The target is peptidyl-tRNA hydrolase from Entamoeba: MEYKMVLCVRNDIPMSIGKKCSQCAHAAIGCFQKAMEISPECIIEWENQGAKKVVVKIEDVKEFEVMKQTYEELGILYYEVVDAGRTEINPGTITVLGVGPGPTVLIDVVTGDKHLL

The starting binder is an antibody Fv: VH: DVQLQESGPSLVKPSQTLSLTCSVTGDPSKIYVLSWIRKFPGNRLEYMGYVDYKGSTFYNPSLKSRISITRDTSKNQYYLDLNSVTTEDTATYYCANIILKYWGQGTLVTVSA VL: DIVLTQSPATLSVTPGNSVSLSCRASQSVDNLLHWYQQKSHESPRLLIKFASELISGIPSRFSGSGSGTDFTLSINSVETEDFGMYFCQQLAERPFTFGGGTKLEIK

Structure prediction before any mutation:
Amino acid sequence: MEYKMVLCVRNDIPMSIGKKCSQCAHAAIGCFQKAMEISPECIIEWENQGAKKVVVKIEDVKEFEVMKQTYEELGILYYEVVDAGRTEINPGTITVLGVGPGPTVLIDVVTGDKHLL
Amino acid sequence: DVQLQESGPSLVKPSQTLSLTCSVTGDPSKIYVLSWIRKFPGNRLEYMGYVDYKGSTFYNPSLKSRISITRDTSKNQYYLDLNSVTTEDTATYYCANIILKYWGQGTLVTVSA
Amino acid sequence: DIVLTQSPATLSVTPGNSVSLSCRASQSVDNLLHWYQQKSHESPRLLIKFASELISGIPSRFSGSGSGTDFTLSINSVETEDFGMYFCQQLAERPFTFGGGTKLEIK
């Protein structure tokens, strides 16, 4: 069974390429740490398959609430990256939703229609 | 505290389109992906497909291009259309959320001349 | 499609005894397997998610085990309200297919 992690990046707010990359790194680390505590078998399988990560864009922050609730129903872990508000965007802004790692088929129920960044 | 209810005709003639509605009441925010499932005589269950909150769908290949699942966000309603039905489509039809925890009561649809 | 084979097709039991219901998958589904109960004239009810996670409100006499291709639903000390159909479903591959069911009936 294929496993992946999806990093859902806000594309409706101003972020430089470097900022998007760093926020995605925060999301990946957060997902990994959460999964190591809660679902270590999922991490082992995902890493054995090459630790696939896909980055997609989100055009509306309201999508994150829908995604979080759906993934809670599906038992898929997620991690929200909240920016500290340094220079580019307001404090407390949600920038990336990291999803998984988990079974691709379940993750794709929601993210399968999202565009690559 | 979410309720699902199927509605539609109980009798459909062969070659016609079977059309059903699933109405969501209580807490509609608990339904972001809605599934349709049917149970044939003889207790066989078939997963028909789903639609997400943005209208994206998955359809069981066994139904080919006969199936359409849609939604109306303003009415908290979801729709199943099954074209060109035969007697083999006689079943009890259910709507449910994606993990099949919340189910409607089901509606029996008989396809008969 | 992943085929789920449930056995036995019918299981007759005296209330108070314990039973085990089998579900076998045609390929590995890891732990992505749910169990449902359906009584006459009712909608299916989710009992167990992800092979072994008991749903809130389901009596603790129900338990699930297994991984990969072989799964078991166990009912410890069957009660009269437990009679009905039991289905497994896999979520490893779309379409999310069901098993053929096991009918649990009074002996």
């Amino acid at each position: 069974m294929e496993y992946k992690m999806v990093l859902c990046v806000r594309n409706d707010i101003p972020m430089s390429i470097g900022k998007k990359c760093s926020q995605c790194a925060h999301a990946a680390i957060g997902c990994f740490q959460k999964a190591m505590e809660i679902s270590p078998e999922c991490i082992i399988e995902w890493e054995n398959q090459g630790a696939k990560k896909v980055v997609v864009k989100i055009e509306d922050v309201k999508e994150f609430e829908v995604m979080k609730q759906t993934y809670e129903e599906l038992g898929i872990l997620y991690y929200e990256v909240v920016d500290a508000g340094r220079t580019e965007i307001n404090p407390g802004t949600i920038t990336v939703l990291g999803v998984g790692p988990g079974p691709t088929v379940l993750i794709d129920v929601v993210t399968g229609d999202k565009h690559l960044l | 505290d979410v309720q699902l209810q199927e509605s539609g005709p109980s009798l459909v003639k062969p070659s016609q389109t079977l059309s059903l509605t699933c109405s969501v009441t209580g807490d509609p925010s608990k339904i972001y992906v809605l599934s349709w499932i049917r149970k044939f005589p003889g207790n066989r269950l078939e997963y028909m497909g789903y639609v997400d909150y943005k209208g994206s769908t998955f359809y069981n290949p066994s139904l080919k291009s006969r199936i359409s699942i849609t939604r109306d966000t303003s009415k908290n309603q979801y729709y199943l259309d099954l074209n060109s039905v035969t007697t083999e489509d006689t079943a009890t039809y259910y709507c449910a959320n994606i993990i099949l925890k919340y189910w409607g009561q089901g509606t029996l649809v008989t396809v008969s001349a | 499609d992943i085929v789920l084979t449930q056995s036995p097709a019918t299981l007759s039991v005296t209330p108070g005894n314990s039973v085990s219901l089998s579900c076998r998958a045609s390929q590995s589904v890891d732990n992505l397997l749910h169990w449902y109960q359906q009584k006459s004239h009712e909608s299916p009810r989710l009992l167990i998610k992800f092979a072994s996670e008991l749903i809130s409100g389901i009596p603790s006499r129900f338990s699930g085990s297994g991984s990969g291709t072989d799964f078991t639903l166990s009912i410890n000390s069957v009660e009269t309200e437990d009679f009905g159909m039991y289905f497994c479903q896999q979520l490893a591959e779309r379409p999310f297919t069901f098993g053929g069911g096991t009918k649990l009936e009074i002996k």

The site is largely helical. Its hydrophobic residues, including Val66, Leu74, Val105, Leu106 and Val109, lie alongside polar Gln69 and Thr70 and charged Glu63, Glu73, Asp113 and Lys114. Antibody residues are always marked VH or VL, unmarked ones belong to the target, and numbering is sequential along each chain.

All structures and outcomes here are computed predictions that no experiment has verified. Each mutant is compared with the baseline, the best design so far.

## Mutant 1: VH Tyr50, VL Val29

Leucine in place of VH Tyr50, with isoleucine in place of VL Val29, gives a large predicted loss. The tyrosine rests against Val109, while the valine only grazes Met1. The mutant cannot be placed reliably on the target, so lost aromatic packing is only a possible cause.

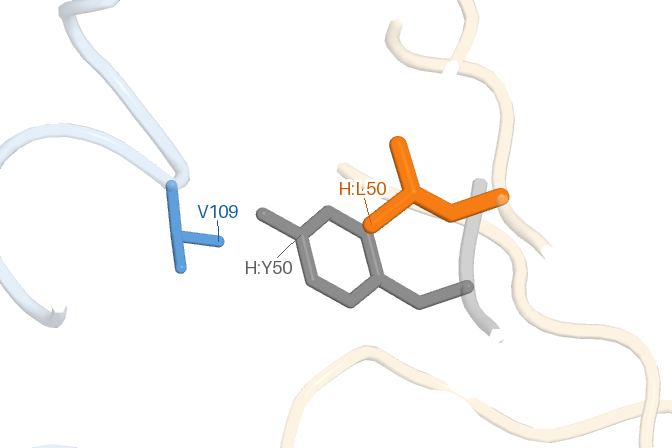
Leucine in place of VH Tyr50 near Val109, with the old side chain gray, the new one orange and the target blue. The close-ups each come from a single predicted structure, whose polar contacts are dashed; only those that persist from model to model count as bonds in the text.

## Mutant 2: VL Asp30, VL Leu32

Prolines in place of VL Asp30 and VL Leu32 are predicted to be strongly deleterious. The aspartate hydrogen-bonds to Tyr3, and the leucine contacts Met1, Pro103 and Leu106. No dependable complex emerges, perhaps because two prolines distort the CDR-L1 backbone.

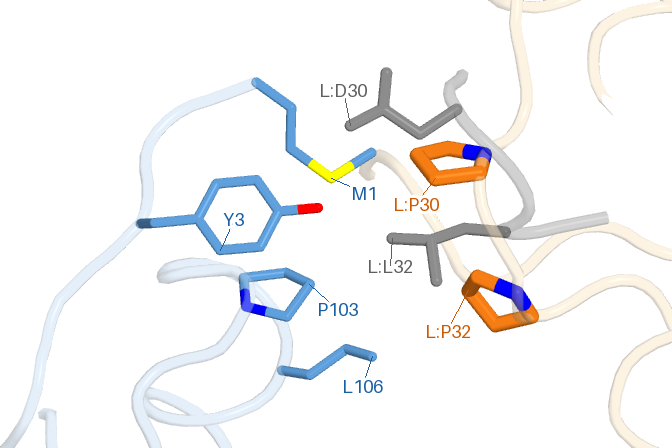
Prolines in place of VL Asp30 and VL Leu32, with Met1, Tyr3, Pro103 and Leu106.

## Mutant 3: VL Phe50

With aspartate in place of VL Phe50, the modelled interaction gets weaker. The ring lies against Leu74 and Gly75, whereas aspartate makes no lasting contact. A short, charged side chain probably suits this nonpolar patch poorly.

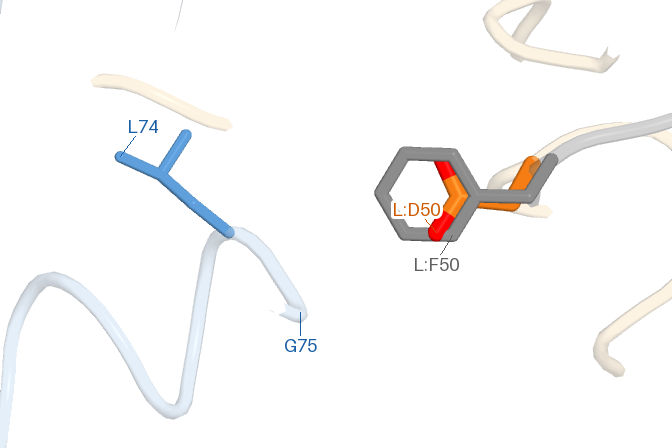
Aspartate in place of VL Phe50, with Leu74 and Gly75.

## Mutant 4: VH Ile99, VL Ala92

Threonine in place of VH Ile99 and leucine in place of VL Ala92 are expected to make a much weaker binder. The isoleucine meets Glu73 and Leu74, and the alanine brushes Met1 and Val105. The new arrangement is uncertain, and either lost packing or added bulk could be responsible.

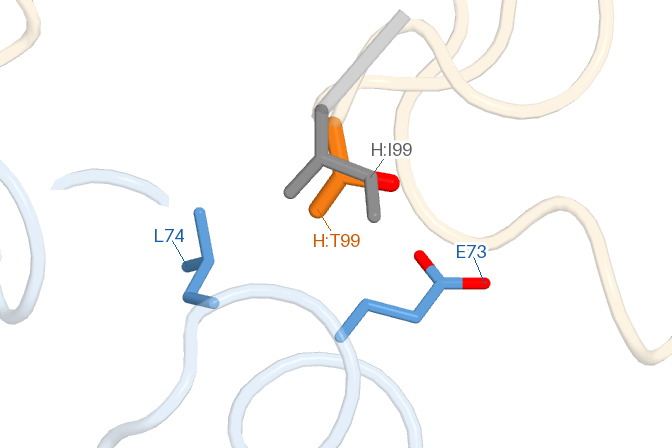
Threonine in place of VH Ile99, overlaid on the baseline pose near Glu73 and Leu74.

## Mutant 5: VL Leu32, VL Leu91

Phenylalanine in place of VL Leu32, with arginine in place of VL Leu91, brings a large predicted loss. Both leucines touch Leu106, where a bigger ring or a charge may be hard to accommodate. The new contacts cannot be determined.

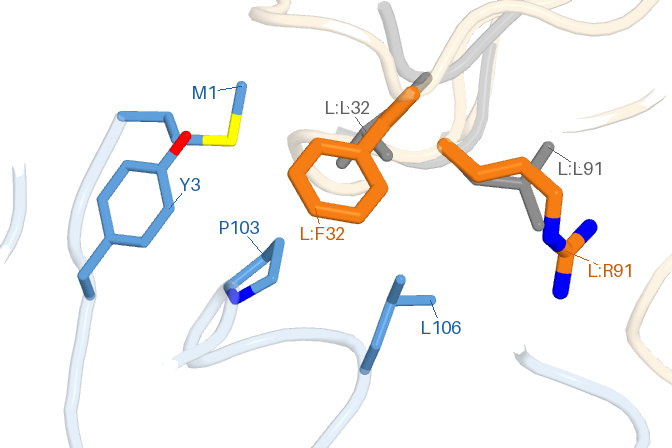
Phenylalanine in place of VL Leu32 and arginine in place of VL Leu91, with Met1, Pro103 and Leu106.

## Mutant 6: VL Leu32

Histidine in place of VL Leu32 is predicted to be strongly deleterious by itself, leaving no trustworthy pose. The patch formed by Met1, Pro103 and Leu106 appears to prefer leucine's shape and hydrophobicity, consistent with the proline and phenylalanine mutants.

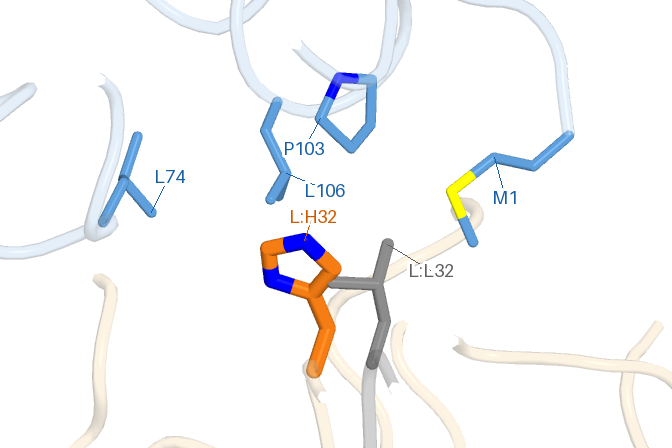
Histidine in place of VL Leu32, with Met1, Leu74, Pro103 and Leu106.

## Mutant 7: VH Ile98, VL Arg94

With tyrosine in place of VH Ile98 and valine in place of VL Arg94, the modelled interaction gets much weaker. The isoleucine spans Leu74 and Val109, and the arginine leans on Val105. Tyrosine may be too large or valine too short, but the complex is too uncertain to tell.

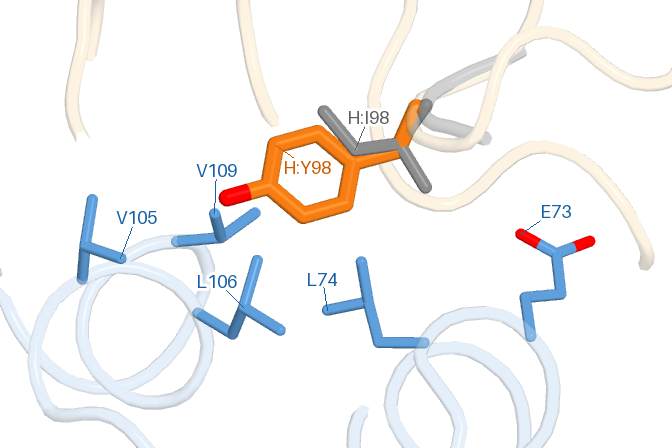
Tyrosine in place of VH Ile98, overlaid on the baseline pose near Leu74, Leu106 and Val109.

## Mutant 8: VH Tyr32, VL Phe96

Leucine in place of VH Tyr32, with tyrosine in place of VL Phe96, produces a large predicted loss. The original VH ring contacts Val66 and Gln69, and the VL ring Val105. Burying a new hydroxyl could be costly, though there is no reliable structure to show this.

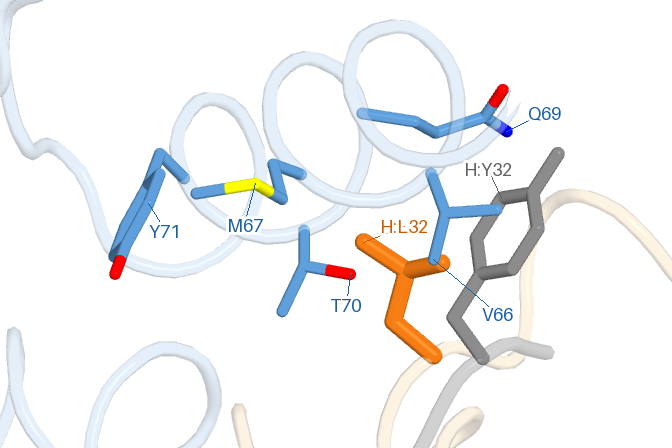
Leucine in place of VH Tyr32, overlaid on the baseline pose near Val66, Gln69 and Thr70.

## Mutant 9: VH Asp52, VL Phe50

Serine in place of VH Asp52 and tryptophan in place of VL Phe50 are together predicted to be beneficial. Serine removes a negative charge beside Asp113. Tryptophan keeps Leu74 and trades Gly75 for Leu106, which VL Leu91 stops contacting. Reduced repulsion, broader hydrophobic packing or both may help, and both replacements enter the baseline.

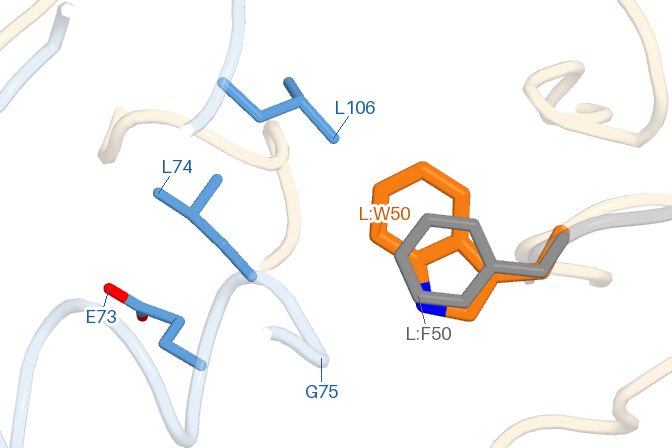
Tryptophan in place of VL Phe50, with Leu74, Gly75 and Leu106.

## Mutant 10: VH Tyr32

Threonine in place of VH Tyr32 gives a predicted gain and is carried forward. In the baseline, tyrosine contacts only Val66. Threonine touches both Val66 and Gln69 and hydrogen-bonds to Thr70. Its smaller size may let the loops settle closer: the VH Ser29 backbone now bonds to Gln69, VH Tyr53 reaches Val110, and VH Lys54 packs against Glu63.

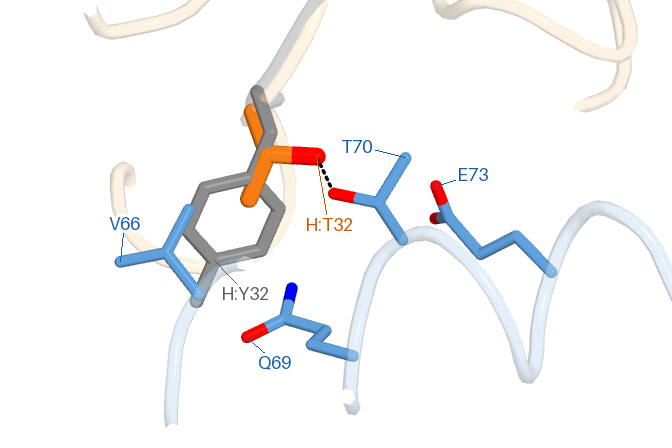
Threonine in place of VH Tyr32, with Val66, Gln69 and Thr70.

## Mutant 11: VH Ser29

Threonine in place of VH Ser29 is predicted to be neutral, so serine stays. The hydrogen bond to Gln69 comes from the backbone and survives the replacement.

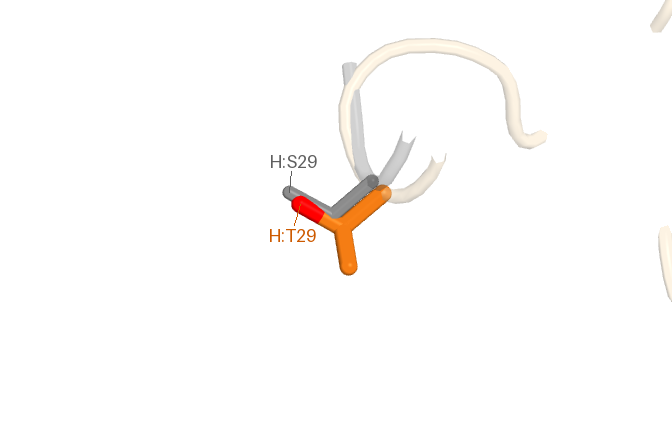
Threonine in place of VH Ser29, with no target residue close enough to draw.

## Mutant 12: VH Ser29

Lysine in place of VH Ser29 leaves the modelled interaction about the same and is not kept. The backbone bond again persists, suggesting that this side chain matters little. VH Tyr53 loses its hydrogen bond to Glu63, and VL Ala92 its contact with Met1, at no evident cost.

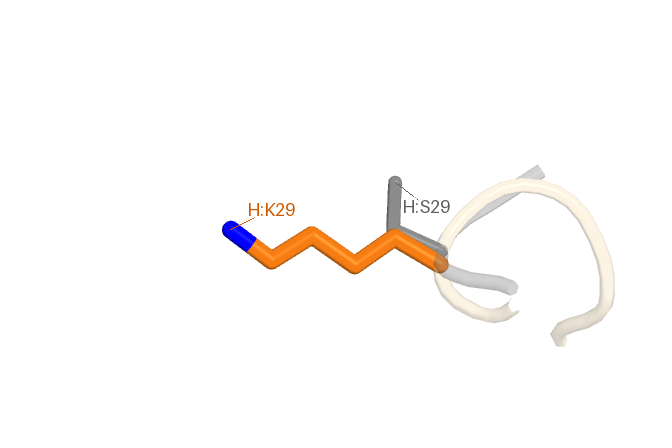
Lysine in place of VH Ser29, with no target residue within drawing range.

## Mutant 13: VH Ile99, VL Trp50

Arginine in place of VH Ile99 and glutamine in place of VL Trp50 are expected to yield a far weaker binder. Arginine keeps Glu73 but loses Leu74, while glutamine only skims Leu74 and misses Leu106. Uncovering these leucines is a likely cause, though neither replacement is tested alone.

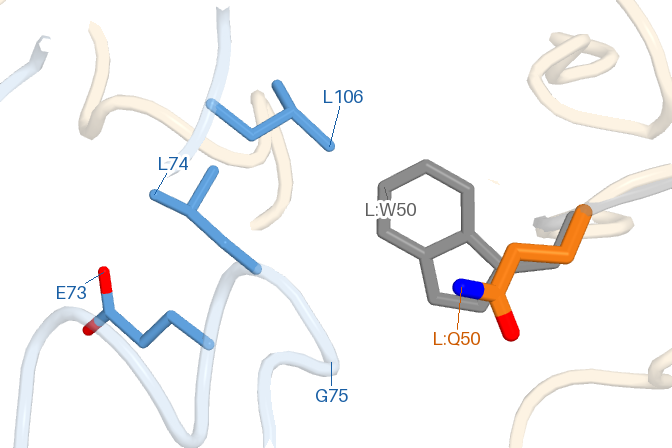
Glutamine in place of VL Trp50, with Leu74, Gly75 and Leu106.

## Mutant 14: VH Ile99, VL Ala92

Alanine in place of VH Ile99, with isoleucine in place of VL Ala92, is predicted to be strongly deleterious. The new alanine falls short of Leu74. The new isoleucine retains Met1, but VL Leu32 loses Leu106. Added hydrogen bonds elsewhere, to Gln69 and Glu73, apparently cannot offset the lost packing.

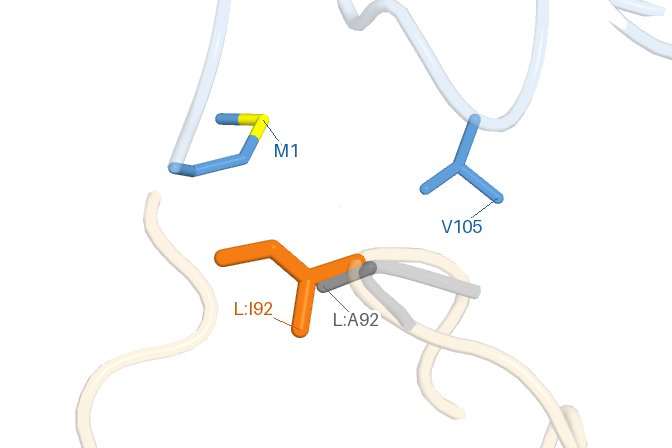
Isoleucine in place of VL Ala92, with Met1 and Val105.

## Mutant 15: VH Ser52, VH Lys54

With asparagine in place of VH Ser52 and tyrosine in place of VH Lys54, the modelled interaction gets stronger, and both join the baseline. Serine hardly reaches Val109, whereas asparagine hydrogen-bonds to its backbone. Lysine forms a salt bridge with Glu63 but sits near the like-charged Lys114, while uncharged tyrosine lies against both. Together, these changes seem to outweigh losing the salt bridge, a bond from VH Tyr53 to Lys114 and the contact of VH Ile99 with Leu74.

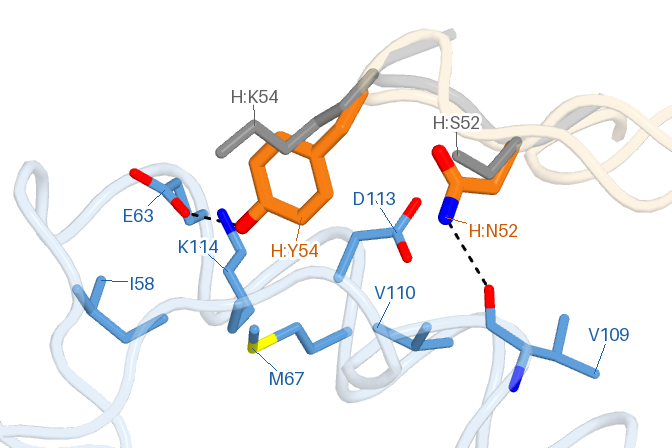
Asparagine in place of VH Ser52 and tyrosine in place of VH Lys54, with Glu63, Val109, Asp113 and Lys114.

## Mutant 16: VH Ser56, VL Asp30

Threonine in place of VH Ser56 and glutamate in place of VL Asp30 are predicted to be neutral and are not adopted. These conservative replacements preserve the hydrogen bonds to Asp113 and Tyr3, respectively. Glutamate's extra packing against Tyr3 brings no apparent benefit.

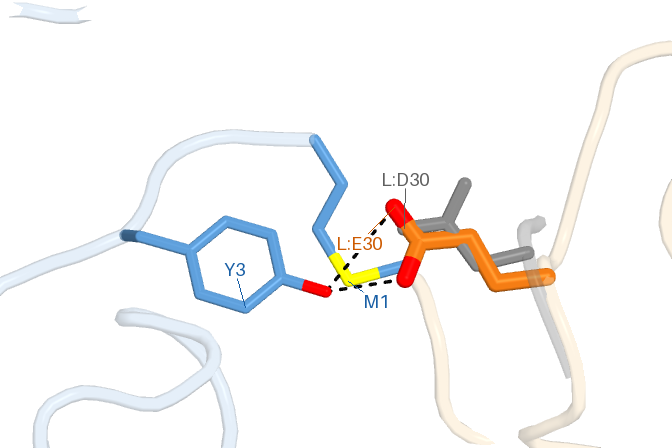
Glutamate in place of VL Asp30, with Met1 and Tyr3.

## Mutant 17: VH Tyr53, VL Asp30

Proline in place of VH Tyr53, with glycine in place of VL Asp30, makes little predicted difference, and the baseline stands. Proline maintains contact with Val66, which VH Tyr54 now also touches. Glycine gives up the Tyr3 bond and most contact with Met1, so these may be dispensable or compensated.

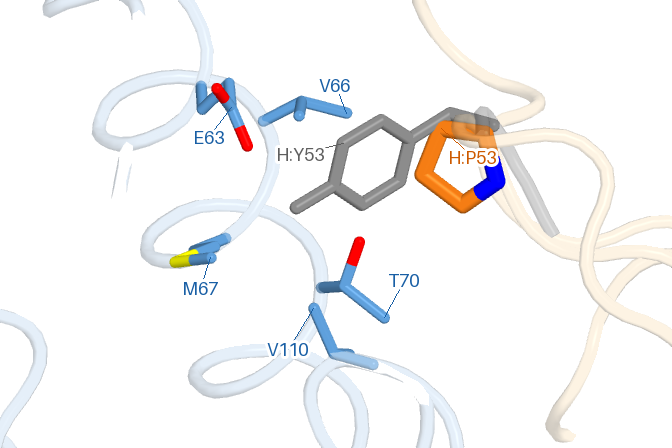
Proline in place of VH Tyr53, with Glu63, Val66 and Val110.

## Mutant 18: VH Thr32, VL Trp50

Tyrosine in place of VH Thr32 and phenylalanine in place of VL Trp50, both starting residues, cause a large predicted loss. The hydrogen bonds to Thr70 and from VH Ser29 to Gln69 disappear, and phenylalanine misses Leu106. Packing regained by VH Ile99 and VL Leu91 seems insufficient. This fits threonine's earlier benefit without isolating tryptophan's contribution.

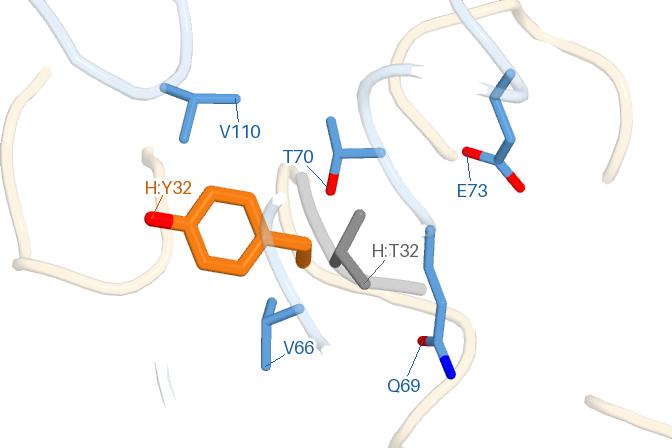
Tyrosine in place of VH Thr32, with Val66, Gln69, Thr70 and Val110.

## The best design

Mutant 15 is the best overall and is expected to be a much stronger binder than the starting Fv. It carries VH Thr32, VH Asn52, VH Tyr54 and VL Trp50.

Its sequence is: VH: DVQLQESGPSLVKPSQTLSLTCSVTGDPSKITVLSWIRKFPGNRLEYMGYVNYYGSTFYNPSLKSRISITRDTSKNQYYLDLNSVTTEDTATYYCANIILKYWGQGTLVTVSA VL: DIVLTQSPATLSVTPGNSVSLSCRASQSVDNLLHWYQQKSHESPRLLIKWASELISGIPSRFSGSGSGTDFTLSINSVETEDFGMYFCQQLAERPFTFGGGTKLEIK

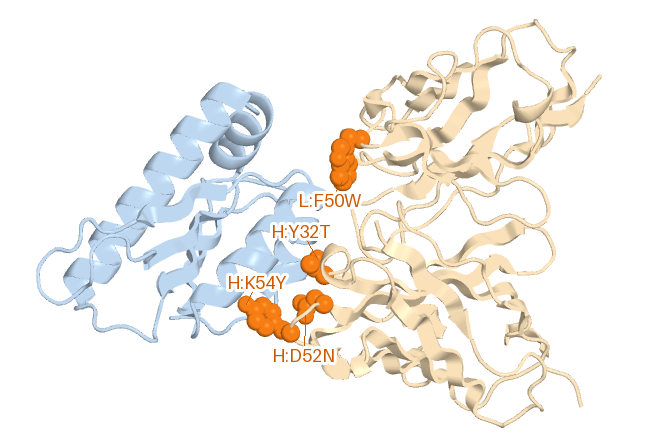
The whole final complex, with the target pale blue, the binder pale orange and side chains that differ from the start as orange spheres.

The predictions favor hydrophobic cover for Leu74, Val105, Leu106 and Val109. The clearest cases are leucine at VL 32 and an aromatic ring at VL 50. VH Tyr50, VH Ile98, VH Ile99, VL Arg94 and VL Phe96 also look worth keeping, although that evidence comes only from paired replacements.

Around this patch, they favor a small hydrogen-bonding threonine at VH 32 and, as a pair, asparagine at VH 52 and tyrosine at VH 54, both uncharged against a surface of mixed charge. VH 29, VH 53, VH 56 and VL 30 tolerate the replacements tried in the neutral mutants. The things to avoid are polar or charged replacements on the hydrophobic patch, rings at VL 32 and, probably, like charges beside Asp113 or Lys114.